# A nanobody against a bacterial COQ10 START domain protein

The target is a bacterial protein annotated as a coenzyme Q-binding protein with a COQ10 START domain. The site is a largely hydrophobic patch where two loops meet a helix. All the structures and binding outcomes here come from computation, and none has been measured.

Target sequence: MAKAEYSQTVDVPLEKFFDTIVGYENYPQFVEGCKKVEVERKAAGHAVVKYHVSMMKDLWYRLEQTEDRASGKMSWKLIDSDTLKSNVGEWTLKPGKNPNQTDIDYKLDIEFNIPVPGFILSKLVKGSLPAMVKSFEKFAKTGK

Starting nanobody: EVQLVESGGGLVQAGGSLRLSCVASGITIGNYLMAWYRQPPGNERDWVATIYKDDKFYADSVKGRFTVSRDNAKNTLYLQMNSLEPEDTATYYCWDFRFDIWGQGTLVTVSS

Co-folded model of the target and the binder:
């Protein structure tokens, strides 16, 4: 079981950053290791997204995404995967000190269906979060 | 076909040293995540050490005494075991994350 949490202020208005995190179809353009996504919109604020990623190996997982714009939260849980036993997490967005900034909190709890000590995976995953958040911020600003 | 084959186990006196080898075939060890585990007689398999790229991690019980390393030219993962204790007696296994495969194991017996 790998757990990671990361907090940062980004220089993007809240609604624009929220649009970026729920724009799953765009992830292959800017999310490191994300090869392909397949998005199925169920109802307002609910999507099933299948991600094909290359991290420590090629793998896929399918997540049930819940988008709560009123609270600034997007959360997920695992439907199925070829490698993951669980994948639960959330973005929490709050207004920053000014209208052009957003305070974000990112939480992730994943488990592989293979015996690896959770603290090792947590360290490796946590180390990747600052770069991931920067890639979202850059895409929100530039579309690239 | 992907295989991992451990070797280098044996009987050693407490305080002694051994170097275990895990030769991979059918895959390139590269910079991918691999690990050593051990199963003491009559017990569950315990984690010993992990290597990923340049990062190395060790169980508290072996930290400072054991070193994991690899030689990509020989496609081999190593575990250098120093200052061996009777509690290190176990069958040692090499494991690859990508394919979730184990070697057959190599027995290490540390006598007092």

Both chains are numbered sequentially, without an antibody numbering scheme. One target loop carries Met56 and Lys57, another runs through Ile114, Pro115, Val116 and Pro117, and the helix presents Phe119, Ile120, Lys123 and Leu124. Mutations are always in the nanobody, and each variant is compared with the baseline, the best design so far.

## CDR2 and its neighbours

The first variant has isoleucine in place of Leu33, arginine in place of Tyr52 and valine in place of Arg98. Leu33 grazes target Met56, Tyr52 rests against target Met56 and Leu124, and Arg98 makes a backbone hydrogen bond to target Lys57. Predicted binding is much weaker, with no reliable pose. A charge between two greasy side chains is a plausible cause, though the three mutations cannot be separated.

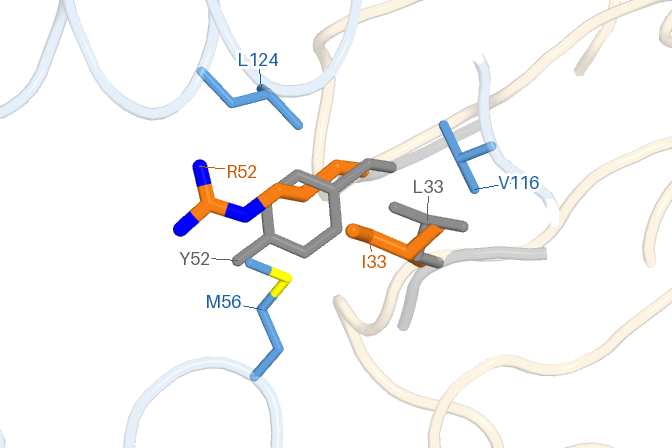
Arginine for Tyr52 and isoleucine for Leu33 near target Met56, Val116 and Leu124, with old side chains gray, new ones orange and target residues blue. Each close-up shows one of several predicted models, with close polar atoms joined by dashes; only those that persist from model to model count as bonds in the text.

Next come arginines in place of Tyr52 and Phe57, and aspartate in place of Phe97. Phe57 lies on target Ile120 and Lys123, while Phe97 spans target Met56, Lys57, Phe112, Ile114 and Val116. This variant is predicted to bind far more weakly and has no convincing placement. Three charges probably substitute poorly for three rings on so nonpolar a surface.

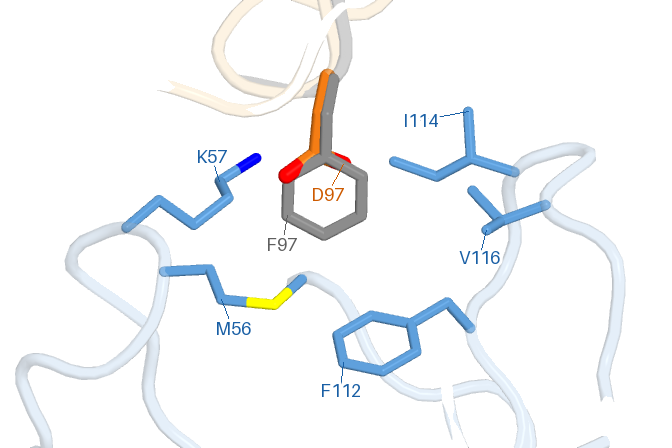
Aspartate for Phe97, overlaid on the baseline pose, beside target Met56, Lys57, Phe112 and Ile114.

Another variant puts threonine in place of Leu33, isoleucine in place of Tyr52 and serine in place of Phe57, the residues facing target Met56 and the helix. Predicted affinity is much lower, and the pose is uncertain. No charge is added, so lost hydrophobic bulk may be enough to explain it.

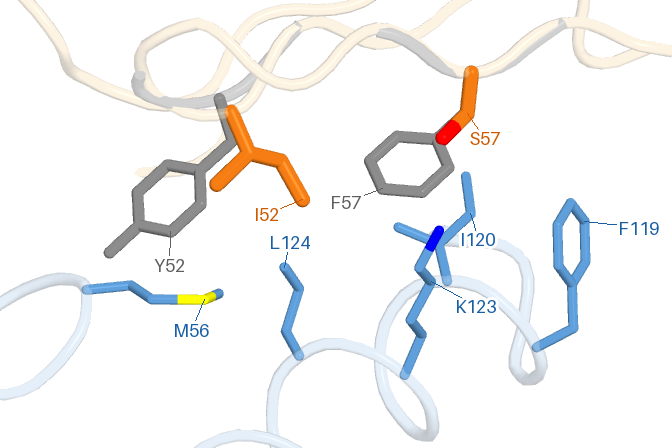
Serine for Phe57 and isoleucine for Tyr52, overlaid on the baseline pose, near target Met56, Ile120, Lys123 and Leu124.

## Facing the target loops

Phenylalanine in place of Leu33 comes with leucine in place of Asp55, which skims target Leu124. The pair is predicted to improve binding and becomes the baseline. Phe33 reaches target Met56, Val116 and Ile120, while Leu55 still only brushes Leu124. Either the extra packing or the removal of a charge beside the patch could be responsible.

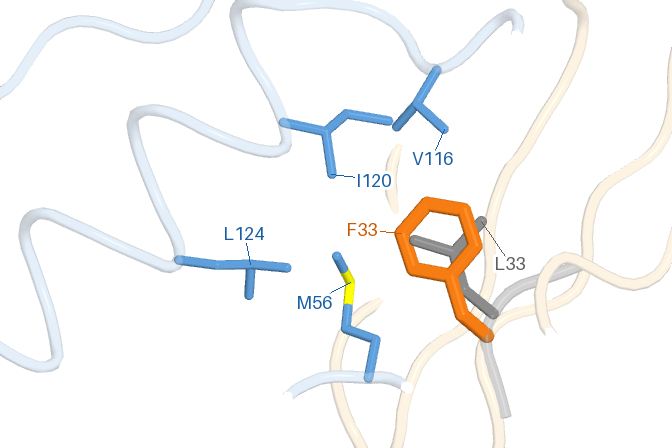
Phenylalanine for Leu33 among target Met56, Val116, Ile120 and Leu124.

The next variant has leucine back in place of Phe33, glutamate in place of Asp54 and leucine in place of Phe97. Both rings make broad contact with the target loops, whereas Asp54 has no lasting partner. Predicted binding is much stronger, and all three mutations carry forward. Leu33 holds target Met56 and Val116, Leu97 holds target Met56, Lys57 and Ile114, and Glu54 stays clear. Contacts shrink, so they do not explain the gain; perhaps leucines fit more comfortably.

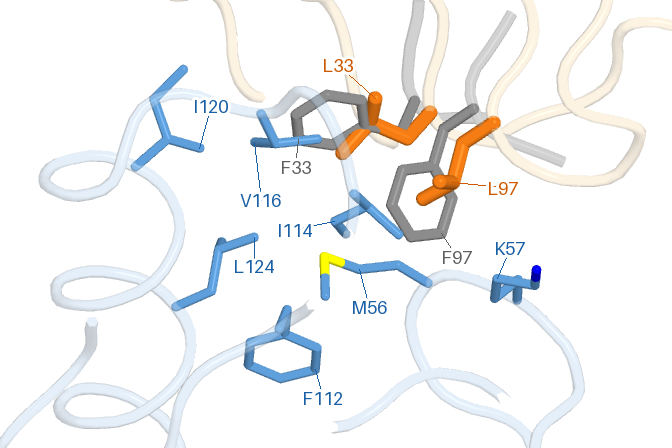
Leucines for Phe97 and Phe33 near target Met56, Lys57, Ile114 and Val116.

## Along the helix and across to CDR3

Serines in place of Thr50 and Tyr52 accompany tryptophan in place of Phe57. Thr50 sits on target Ile120, Tyr52 bridges target Met56 and Leu124, and Phe57 now covers target Phe119, Ile120 and Lys123. These changes are predicted to impair binding severely. Ser50 hardly reaches Ile120, Ser52 loses contact, and the nanobody's Leu33 lets go of Met56. Trp57 trades Lys123 for Leu124, apparently without making up for the missing bulk.

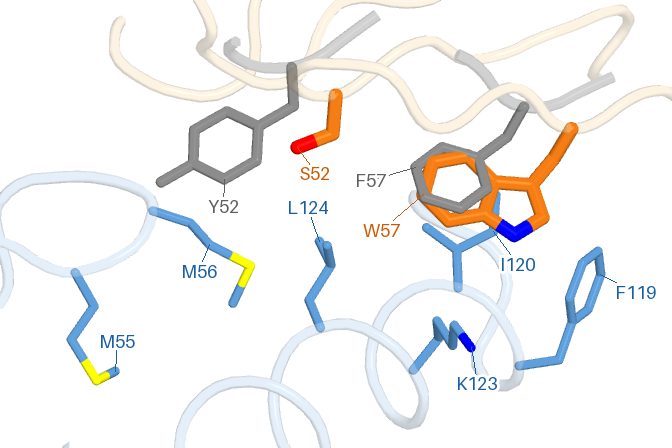
Tryptophan for Phe57 and serine for Tyr52 near target Met56, Phe119, Ile120 and Leu124.

Then come leucine in place of Tyr52, threonine in place of Leu55 and isoleucine in place of Leu97. The old residues touch, respectively, target Met56 and Leu124, the edge of Leu124, and the two loops. Predicted affinity is far lower. Ile97 keeps its partners and adds a backbone hydrogen bond to target Lys57, which the nanobody's Arg98 now also leans on. But Leu52 loses Met56 and Thr55 loses contact altogether, suggesting that the cost lies in CDR2.

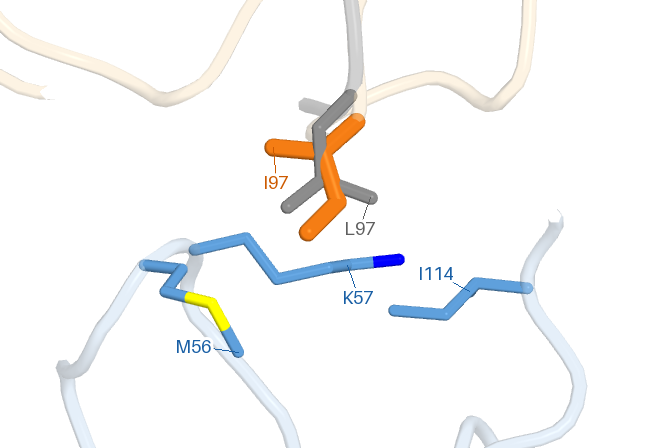
Isoleucine for Leu97 beside target Met56, Lys57 and Ile114.

A further variant has phenylalanine in place of Tyr32, serine in place of Leu33 and leucine in place of Phe57. Tyr32 has no regular partner, Leu33 touches target Met56 and Val116, and Phe57 lies along the helix. It is predicted to bind much more weakly, with no dependable pose. Tyr52 is intact, so trimming the other two hydrophobic contacts may be costly too.

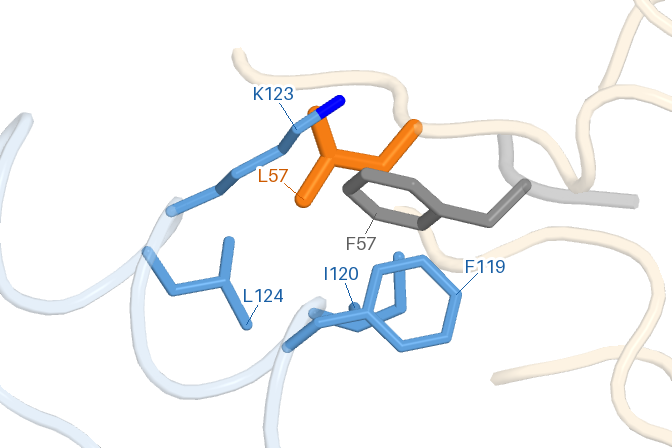
Leucine for Phe57 beside target Phe119, Ile120, Lys123 and Leu124.

Isoleucine in place of Tyr52 is next combined with tyrosine in place of Trp95 and aspartate in place of Leu97. Trp95 lies against target Pro115 and Val116, and the other two both touch target Met56. Predicted binding is far weaker. Ile52 and Asp97 only graze their partners and Tyr95 loses Val116, although the nanobody's Trp102 picks up Pro115. Aspartate probably suits this greasy spot poorly, despite target Lys57 nearby.

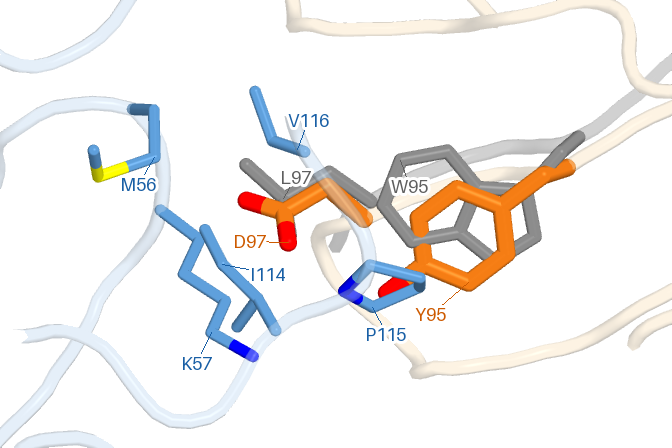
Aspartate for Leu97 and tyrosine for Trp95 near target Met56, Lys57, Ile114, Pro115 and Val116.

Alanine in place of Tyr52, methionine in place of Leu55 and tyrosine in place of Leu97 again alter the contacts with target Met56, Leu124 and Ile114. The combination is predicted to impair binding greatly, leaving the pose unresolved. Alanine likely leaves a gap, and tyrosine may crowd the loops.

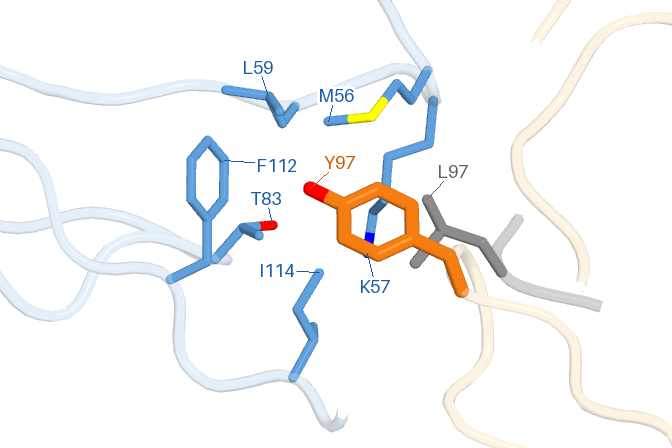
Tyrosine for Leu97 near target Met56, Lys57, Phe112 and Ile114.

## The rim and the hydrophobic centre

At the rim, one variant has leucine in place of Lys56, which makes no persistent contact, and lysine in place of Arg98, which now just brushes target Met56 and Lys57. Predicted affinity is about the same, and the baseline stays. Both new residues remain peripheral, which may be why little changes, though the nanobody's Leu33 loses its contact with Met56.

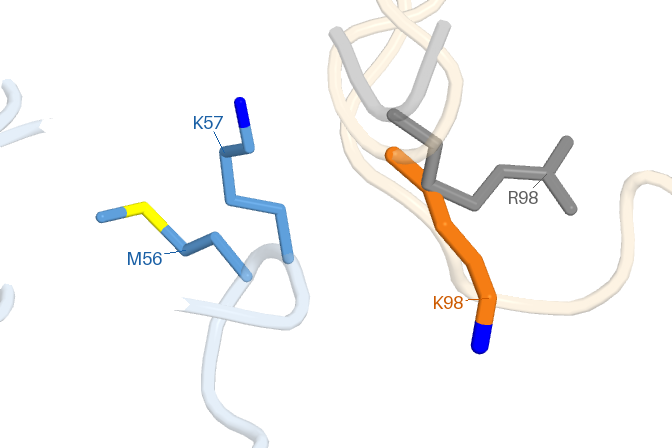
Lysine for Arg98 beside target Met56 and Lys57.

Asparagine in place of Thr50 and leucine in place of Tyr52 change the residues over target Ile120, Met56 and Leu124. Predicted binding is much weaker, and no trustworthy pose emerges. Asparagine may be too polar for Ile120, and leucine too short to bridge the other two.

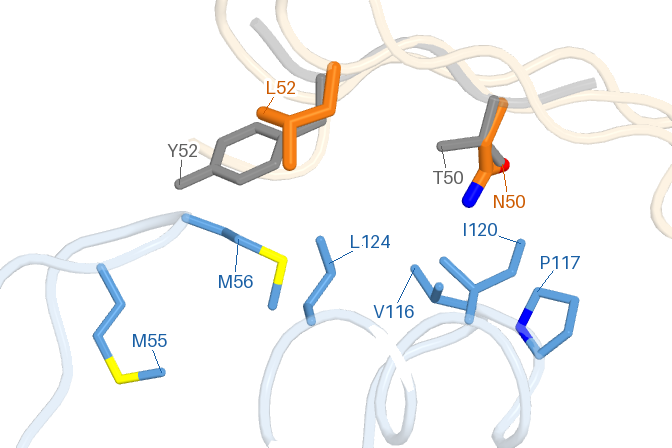
Leucine for Tyr52 and asparagine for Thr50 near target Met56, Ile120 and Leu124.

Phenylalanines in place of Leu33 and Leu97, which both touch the loops, come with tyrosine in place of Phe99, which stands clear. This variant is predicted to bind more weakly. The rings regain target Ile120, Phe112 and Val116, and the nanobody's Trp95 and Trp102 add contacts with target Ile114 and Pro115, while Tyr99 stays away. Again, more contact does not bring higher predicted affinity, which hints that the leucines fit better as a pair.

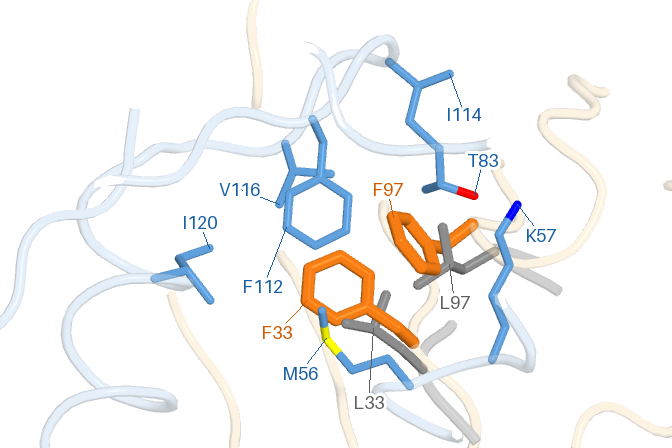
Phenylalanines for Leu97 and Leu33 among target Met56, Phe112, Ile114, Val116 and Ile120.

## Positions around the edge

Leucine in place of Lys56 is paired with tyrosine in place of Phe99, two positions without stable target contacts. Predicted binding is essentially unchanged, and neither is kept. The new residues also stay off the target, which makes Tyr99 a less likely cause of the previous loss.

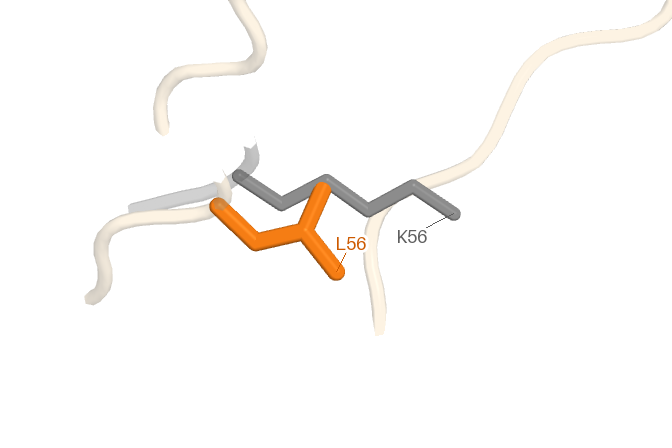
Leucine for the nanobody's Lys56, with no target residue close enough to draw.

Asparagine in place of Tyr32 joins leucine in place of Lys56 and lysine in place of Arg98. Of the old residues, only Arg98 reaches the target, lightly, at Met56 and Lys57. This variant is predicted to bind more tightly and becomes the baseline. Lys98 keeps that light touch, and the other two remain out of contact. Since Leu56 and Lys98 together were neutral, Asn32 appears to make the difference on this background, though the contacts do not show how.

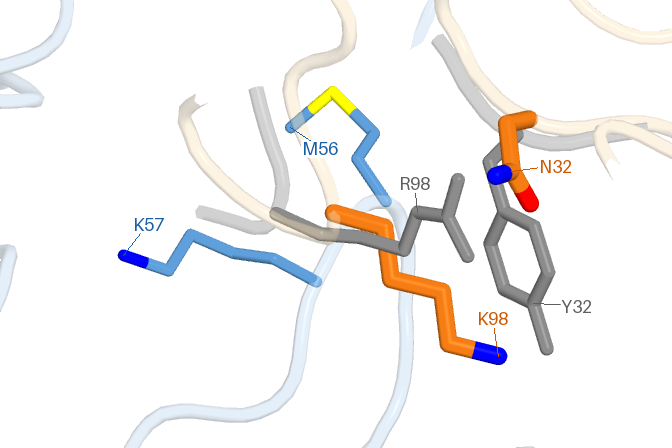
Lysine for Arg98 and asparagine for Tyr32, with target Met56 and Lys57.

## The interface as a whole

That variant is the best overall, with a confidently modelled interface and much higher predicted affinity than the start. It carries Asn32, Glu54, Leu55, Leu56, Leu97 and Lys98.

Final nanobody: EVQLVESGGGLVQAGGSLRLSCVASGITIGNNLMAWYRQPPGNERDWVATIYKELLFYADSVKGRFTVSRDNAKNTLYLQMNSLEPEDTATYYCWDLKFDIWGQGTLVTVSS

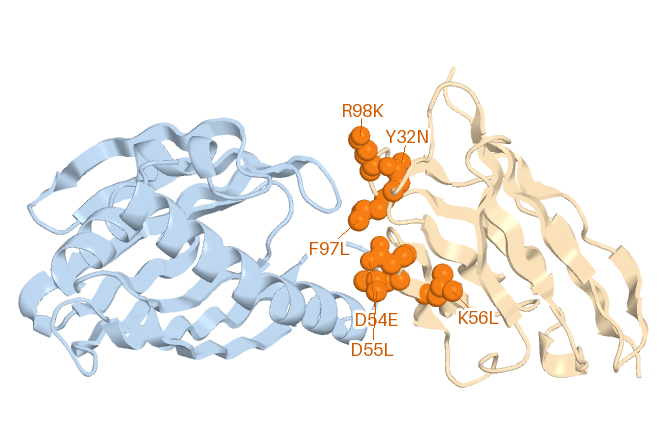
The final complex, with the target pale blue, the nanobody pale orange and side chains that differ from the start as orange spheres.

The predictions favor a hydrophobic nanobody face, with Tyr52 bridging target Met56 and Leu124, and Phe57 and Thr50 on target Ile120. Every variant that replaces any of these has much weaker predicted binding, although none changes one alone. Trp95 covers target Pro115 and Val116. In the framework, never varied here, Trp47 meets target Pro117, Phe119 and Ile120, and Tyr37 hydrogen-bonds to the backbone of target Pro115.

Against the target loops, the predictions favor leucines at nanobody positions 33 and 97 over a pair of phenylalanines, and the rim tolerates more variety. They argue against charged or small polar residues in the centre, against shrinking the CDR2 aromatics, and against adding bulk merely to gain contacts.